# A minibinder for a Streptomyces TusA family sulfurtransferase

The starting design is a 78-residue minibinder that lays its second strand alongside a strand of the target, a sulfurtransferase TusA family protein from Streptomyces. All structures and effects described here come from a predictive model rather than from measurement, and real binding may differ.

Target sequence: MDATTGADGAVTAVVDAGGEPWERVQALLERRLYDLPPEGLLEVVTVDRHVSAVLPDWCSAAGGTLLATTETADATSFLLRVPARTEPPVTTTDLPEIP

Starting binder sequence: GKYFLIRFRISGSYYLVLENLGSYSRKKAVERAKKVLKKYLGDDEEEYEKAIKRLEENIYEYDPEVSDEKAFEKLKKL

In silico complex, binder last:
């Protein structure tokens, strides 16, 4: 059964944002977009109501698709498919060649 | 508060990157990371066991006010 996570690809990043404010969360999400493989899935978990209200709009503006939203007792989880970003030049600045 | 960065190389050609933001203790961050690994790798016992075995080696604490470059430098030593 995949009603809540019917995504076809693998989740490649999870950001457990806790109660961090949107400005902090957005900055980290933007960084993760440069690390994701194409079509990689991103899960974001937050307890902050402002982040929950803004995240879908951010996803749309980034060209992504909100695949699922799951609410638990005290947190909201968003499953996103967002195109990878290459806005800064990818200069191979010795980012880790993680084995 | 402190942030925890966890990166895994998983079989095939993809990585799982986990970030725990906010004022978690290291112990709590490990607990939450284990739950995420079970959720996404639990169907693949071999990959799940590899990830759990190396969890403490792949978790890096950093302070966003200082720099995340030091956390990435520690990753390069692996």
């Amino acid at each position: 059964m995949d009603a809540t996570t019917g995504a076809d690809g693998a989740v490649t990043a999870v950001v457990d944002a806790g109660g961090e404010p949107w400005e902090r969360v957005q900055a980290l999400l933007e960084r993760r977009l440069y690390d994701l493989p194409p079509e990689g899935l991103l899960e974001v978990v937050t307890v902050d109501r402002h982040v929950s209200a803004v995240l879908p709009d951010w996803c749309s503006a980034a060209g992504g698709t909100l695949l699922a939203t799951t609410e638990t007792a005290d947190a909201t989880s968003f499953l996103l498919r967002v195109p990878a970003r290459t806005e800064p030049p990818v200069t191979t600045t010795d980012l880790p060649e993680i084995p | 508060g402190k942030y925890f960065l966890i990166r895994f190389r998983i079989s095939g050609s993809y990585y799982l990157v986990l970030e725990n933001l906010g004022s978690y203790s290291r112990k709590k961050a490990v607990e939450r990371a284990k739950k995420v690994l079970k959720k996404y790798l639990g169907d693949d016992e071999e990959e799940y066991e590899k990830a759990i075995k190396r969890l403490e080696e792949n978790i890096y604490e950093y302070d966003p006010e200082v720099s995340d470059e030091k956390a990435f430098e520690k990753l390069k030593k692996l």

Binder Val17, Glu19 and Leu21 pair through backbone hydrogen bonds with target Thr12, Val14 and Asp16. On one side of this pairing, the binder's first helix meets target Val14, Asp16 and Glu43. On the other, binder side chains reach the target's helical residues Arg24, Leu28, Arg31 and Arg32.

Each mutant is made from, and compared with, the parent sequence, meaning the best design so far. Replacements always refer to the binder.

## The paired strand and its flanks

Y14G removes the side chain of a binder loop tyrosine that rests on target Ala10. The mutant ranks far worse, and the model no longer places it reliably on the target. The lost packing may matter, as may the flexibility that glycine adds just ahead of the pairing strand.

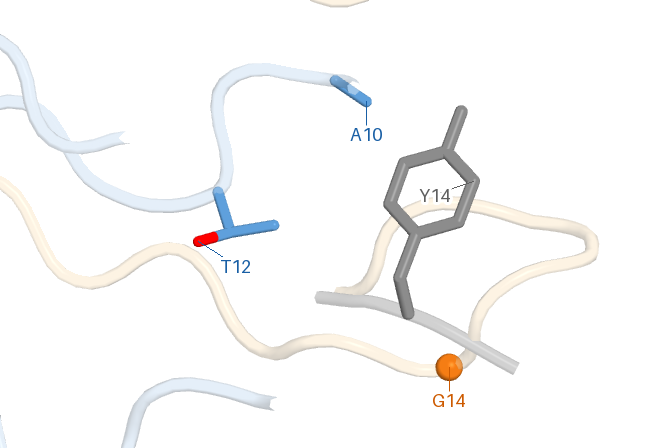
Y14G overlaid on the parent's pose near target Ala10 and Thr12, with the old side chain in gray, the new residue in orange and target residues in blue. These views use one predicted model apiece and draw its polar contacts as dashes; only those that persist from model to model count as bonds in the text.

L16I and Y62F change a binder strand leucine lying against target Thr12 and a third-strand tyrosine that grazes target Leu28. Computed binding goes down sharply, with no dependable binding arrangement. Isoleucine's branch close to the backbone may fit poorly, but its effect cannot be separated from the loss of the tyrosine hydroxyl.

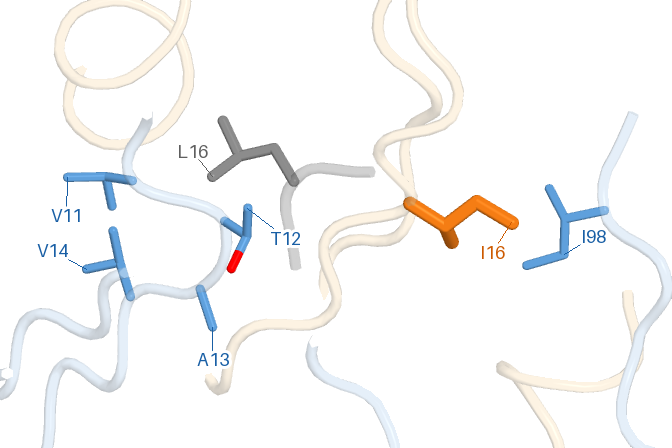
L16I overlaid on the parent's pose, beside target Val11, Thr12, Ala13 and Val14.

D68Y replaces an aspartate in the binder's third helix that forms a salt bridge with target Arg31. The ranking is essentially unchanged, so the parent sequence stays. The binder shifts, its Tyr68 brushes target Leu28, and its Glu19 gains packing on the same leucine. The added packing may roughly offset the lost charge pair.

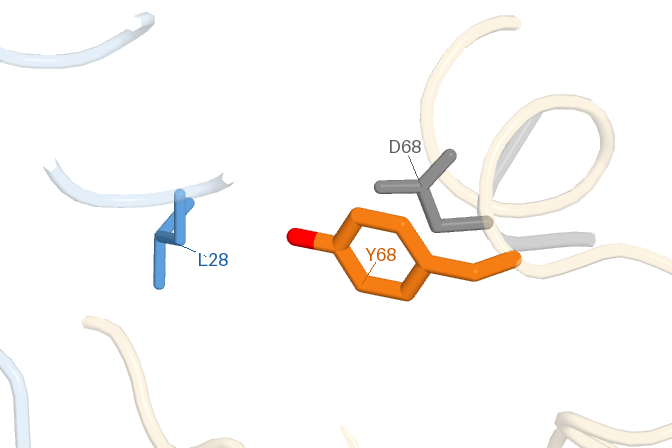
D68Y near target Leu28, with the parent binder overlaid on the new pose.

Y40E puts an acid in the binder's first helix, where tyrosine packs against target Val11, Val14 and Glu43 and hydrogen-bonds to that glutamate. This is expected to hurt badly, and no convincing complex emerges. Glutamate probably covers the valines poorly while bringing a negative charge up to target Glu43.

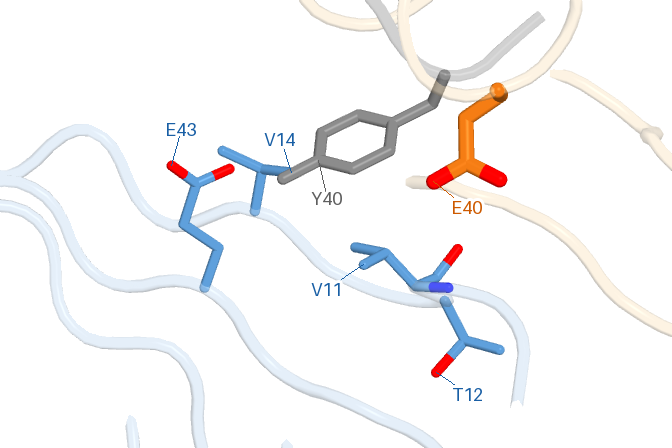
Y40E overlaid on the parent's pose, with target Val11, Thr12, Val14 and Glu43.

Y15L comes with L21E. Binder Tyr15 only skims target Thr12, while binder Leu21 pairs with the backbone of target Asp16 and sits against Ala17, Glu20 and Leu28. The mutant ranks lower and its placement is uncertain. An acid would plausibly be unwelcome between nonpolar side chains and target Glu20, although the loop replacement could also contribute.

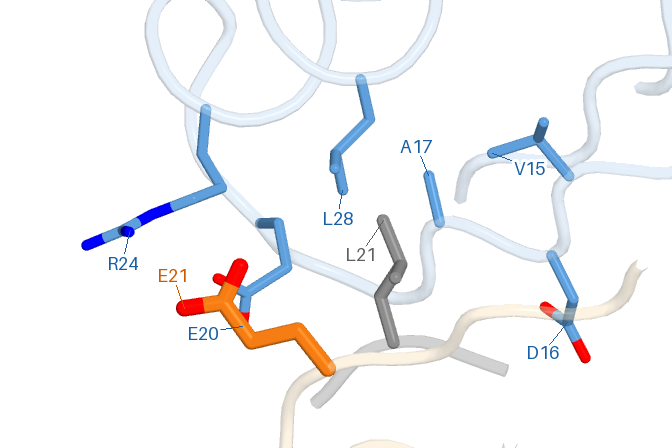
L21E overlaid on the parent's pose, among target Asp16, Ala17, Glu20 and Leu28.

Y40R puts a positive charge in place of the binder tyrosine that spans target Val11, Val14 and Glu43. Computed binding drops steeply, and the model cannot settle on a pose. Arginine could in principle pair with target Glu43, so the poor result with either charge suggests that the ring's packing on the valines is what counts.

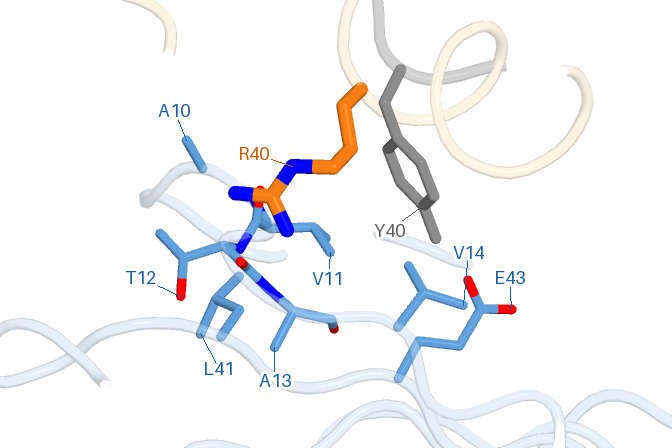
Y40R overlaid on the parent's pose, near target Val11, Val14, Leu41 and Glu43.

Y15Q and V36L alter the binder loop tyrosine at the edge of target Thr12 and a first-helix valine seated on target Val14. Together they are expected to hurt. No reliable pose remains to show why, though leucine may crowd a site that fits valine, or the loop may need its ring.

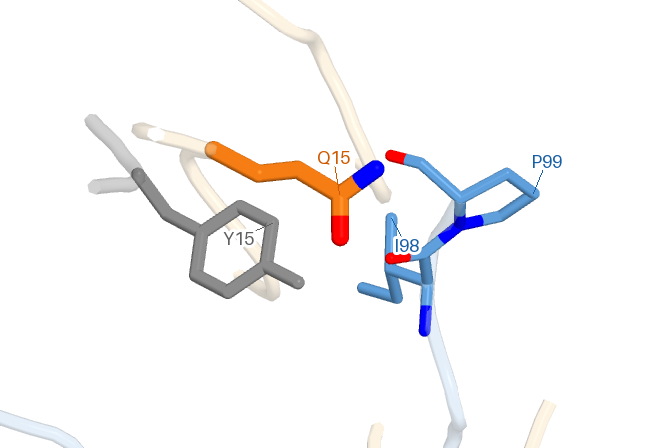
Y15Q overlaid on the parent's pose, with target Ile98 and Pro99.

L18I and E19D change neighbours in the pairing strand. Binder Leu18 lies on target Val14, while binder Glu19 bonds to the backbone of target Val14 and Asp16 and both packs and forms a salt bridge with target Arg32. The mutant ranks higher and becomes the parent sequence. Binder Asp19 keeps the backbone bonds and salt bridge and now contacts target Leu28. Binder Ile18 hardly reaches target Val14, and binder Tyr3 lets go of target Arg24. The shorter acid may hold the charge pair with less freedom to move, but neither replacement is tested alone.

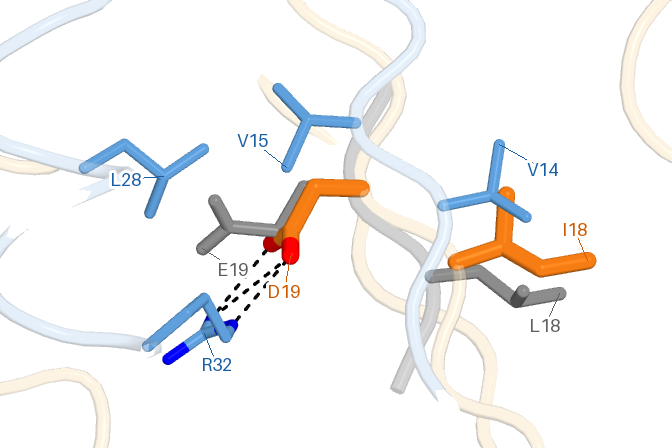
E19D and L18I, with target Val14, Val15, Leu28 and Arg32.

## The end of the strand and the target's helical face

N20I and D68Y replace a binder asparagine in marginal contact with target Asp16 and the aspartate that packs and pairs its charge with target Arg31. Computed binding goes up, and both replacements carry forward. In a shifted pose, binder Ile20 lies against target Asp16, binder Tyr68 rests on target Arg31, and the binder's Arg32 gains a hydrogen bond to the backbone of target Asp16. Isoleucine suits strands and D68Y alone makes little difference, which points toward N20I, though that comparison uses a different parent sequence.

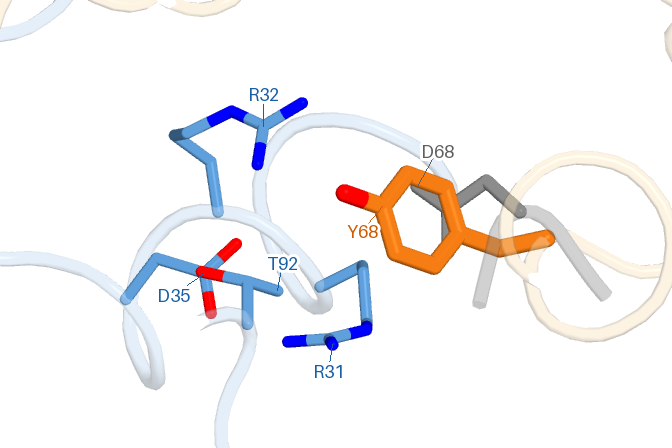
D68Y near target Arg31, Arg32 and Asp35, with the parent binder overlaid on the new pose.

Y15A trims the binder ring that brushes target Val11 and Thr12, and D19T removes the acid paired with target Arg32. This mutant ranks worse. Binder Thr19 retains the backbone bonds and the packing on target Val15 and Leu28, but the salt bridge disappears, as does a hydrogen bond from binder Tyr14 to the backbone of target Val11. The missing charge is a likely cause, with the altered loop another candidate.

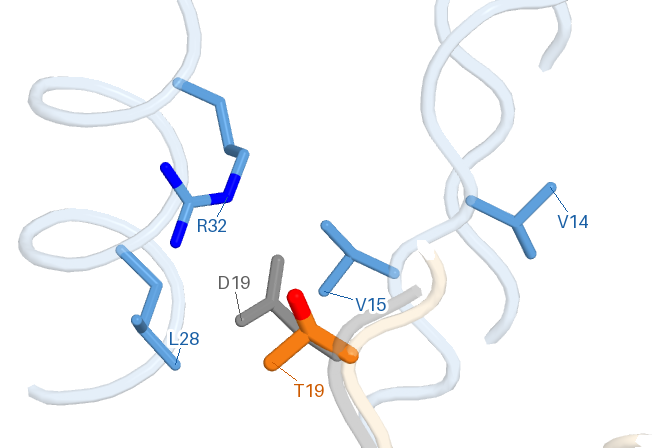
D19T, with target Val14, Val15, Leu28 and Arg32.

L21H is combined with Y24K. Binder Leu21 by now touches target Val15, Ala17, Glu20, Val25 and Leu28, whereas binder Tyr24 has no persistent contact. The pair is expected to help and enters the parent sequence. Binder His21 keeps the backbone bond to target Asp16 and packing on Ala17 and Leu28. As the pose shifts, binder Tyr15 settles on target Thr12 and Pro37, and binder Val17 on target Ala13. Meanwhile binder Tyr3 leaves target Glu20, and binder Tyr14 leaves target Ala10. Since histidine itself touches less of the target, the benefit may come from this reseating.

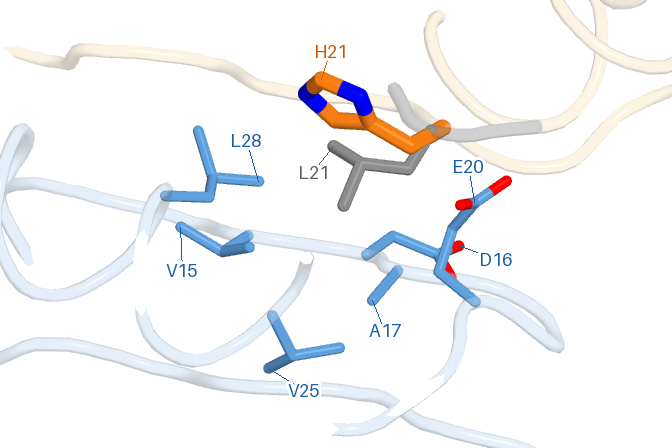
L21H among target Val15, Asp16, Ala17, Glu20, Val25 and Leu28.

I18A and K76L affect lightly engaged binder residues, the isoleucine near target Val14 and a third-helix lysine near target Pro99. The mutant ranks much lower. Binder Leu76 packs against target Leu28 and Arg31, but the pose moves, separating binder Val17 from target Ala13 and binder Asp19 from target Val15. New packing on the helix may thus come at the expense of the paired strand, which alanine could also destabilize.

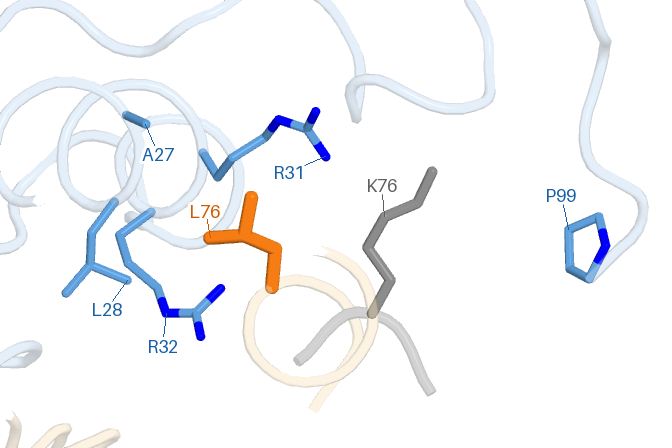
K76L, with target Ala27, Leu28, Arg31, Arg32 and Pro99.

## Around target Asp16, Glu20 and Arg24

R32Q and P64Y replace the binder arginine that holds target Asp16 by a salt bridge and a bond to its backbone, and a loop proline with no lasting contact. Computed binding falls a long way. Binder Gln32 still hydrogen-bonds to target Asp16, and binder Tyr64 lies on target Arg24. The pose shifts, restoring the contacts of binder Tyr3 with target Glu20 and binder Tyr14 with target Ala10, but lifting binder Tyr15 off target Thr12 and Pro37. Losing the salt bridge is a plausible cost, though it is not isolated.

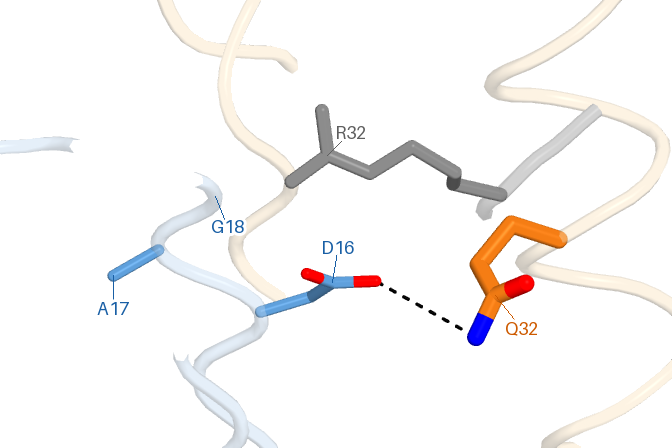
R32Q beside target Asp16, Ala17 and Gly18.

G22N changes a binder loop glycine that just reaches target Ala17 and Glu20, while P64W changes the same unengaged proline. The combination is expected to hurt greatly. Binder Trp64 rests on target Arg24, and binder Asn22 grazes target Glu20. In the altered pose, binder Tyr3 gains packing on target Glu20, but binder Tyr62 loses its hydrogen bond there, and contacts with target Pro37 and Ala13 weaken. The loop may need glycine's backbone freedom, or the bulky ring may displace the binder.

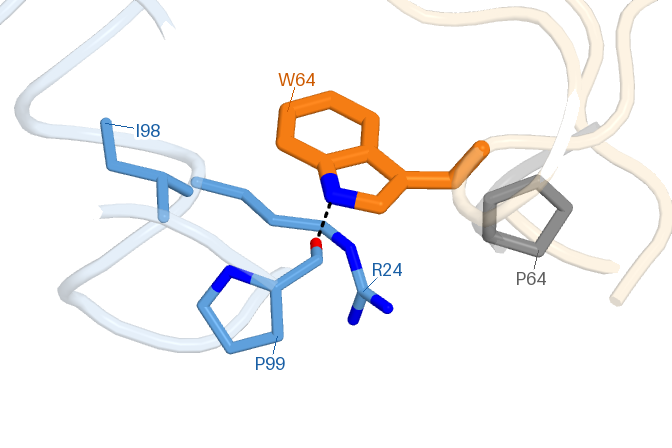
P64W near target Arg24, Ile98 and Pro99, with the parent binder overlaid on the new pose.

P64R replaces only that binder proline, which has no stable partner on the target. The mutant ranks better and is the new parent sequence. Binder Arg64 lies along target Glu20, forms a salt bridge with it and hydrogen-bonds to the backbone of target Gly19, while its own backbone bonds to target Arg24. Binder Tyr68 also gains a hydrogen bond to target Glu20. A long, positive side chain appears well matched to this acidic loop, offering a charge pair that the aromatic rings cannot.

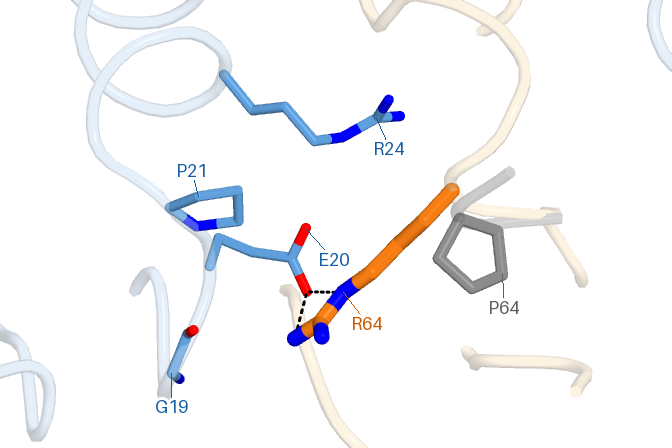
P64R with target Gly19, Glu20, Pro21 and Arg24, and the parent binder overlaid on the new pose.

## The salt bridges to target Glu43 and Arg32

Y14G and K39R replace a binder tyrosine that now lacks any consistent contact and the first-helix lysine paired with target Glu43. Computed binding goes down heavily. Binder Arg39 preserves the salt bridge, but binder Tyr15 and Arg64 lose their hydrogen bonds to the backbone of target Asp35 and Gly19, respectively, and binder Tyr62 stops packing on target Glu20. Because Y14G alone also hurts the starting design, a loosened loop is the likelier explanation, although K39R may contribute.

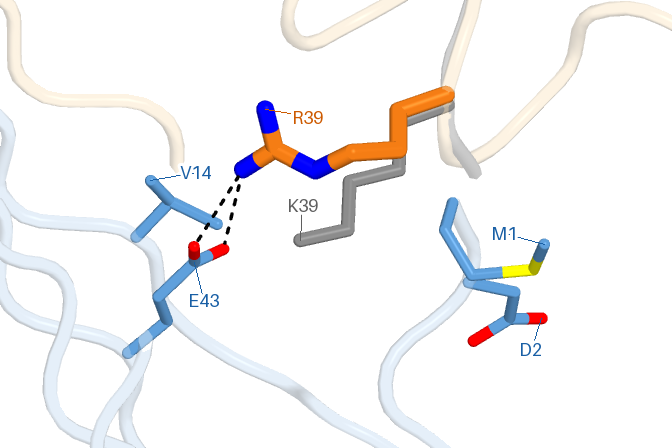
K39R, with target Met1, Asp2, Val14 and Glu43.

D19I and E69Y each remove a binder acid. Asp19 pairs with the target strand, packs against target Val15 and Leu28 and bridges to target Arg32, while binder Glu69 only skirts target Arg31 and Leu95. The mutant ranks far lower and has no trustworthy pose. As with D19T, the lost salt bridge is a reasonable suspect, but a second replacement again prevents a firm assignment.

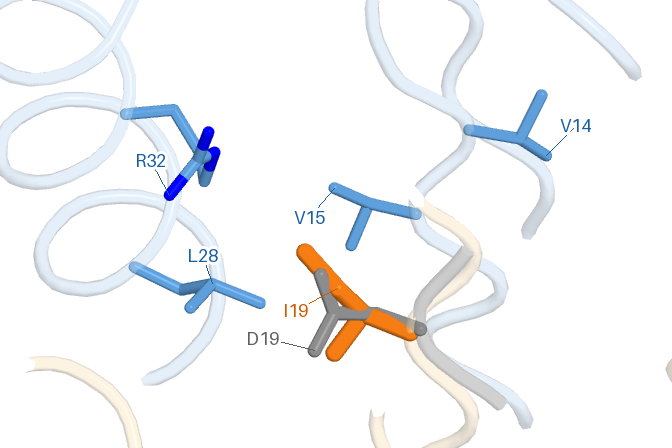
D19I, with target Val14, Val15, Leu28 and Arg32.

## The whole interface

The best design overall is the P64R mutant, which also carries L18I, E19D, N20I, L21H, Y24K and D68Y. It ranks far better than the starting design, and its interface is predicted with confidence.

Final binder sequence: GKYFLIRFRISGSYYLVIDIHGSKSRKKAVERAKKVLKKYLGDDEEEYEKAIKRLEENIYEYDREVSYEKAFEKLKKL

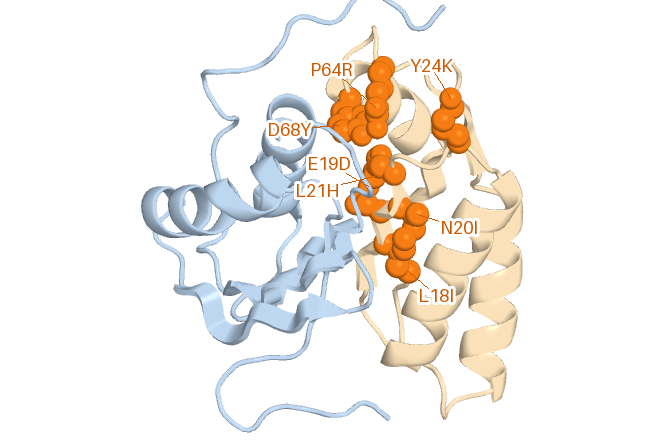
The final complex, with the target in pale blue, the binder in pale orange and side chains that differ from the start as orange spheres.

The predictions favor a binder whose positions 17, 19 and 21 pair with the backbone of target Thr12, Val14 and Asp16. Nonpolar packing supports that strand, with binder Leu16 over target Val11 to Ala13, and binder Val36 and Tyr40 on target Val14. Position 40 appears to need its ring, as either glutamate or arginine there is expected to hurt greatly. Isoleucine at binder position 20 and histidine at 21 both fit, though each arrives with another replacement.

Around the strand, the model prefers complementary charges: a short acid at binder position 19 for target Arg32, arginine at 32 for target Asp16, lysine at 39 for target Glu43, and arginine at 64 for target Glu20. The last is the only gain traced to a single replacement, and binder Tyr62 and Tyr68 add hydrogen bonds to the same glutamate.

The predictions argue against glycine at binder position 14, even though the tyrosine there touches little of the target. With less certainty, since the replacements come in pairs, they also disfavor removing binder Tyr15, neutralizing positions 19 or 32, and placing an acid at 21. Hydrophobic additions at binder positions 64 or 76 look similarly unpromising, as their new contacts on the target's helical face come with poorer packing along the paired strand.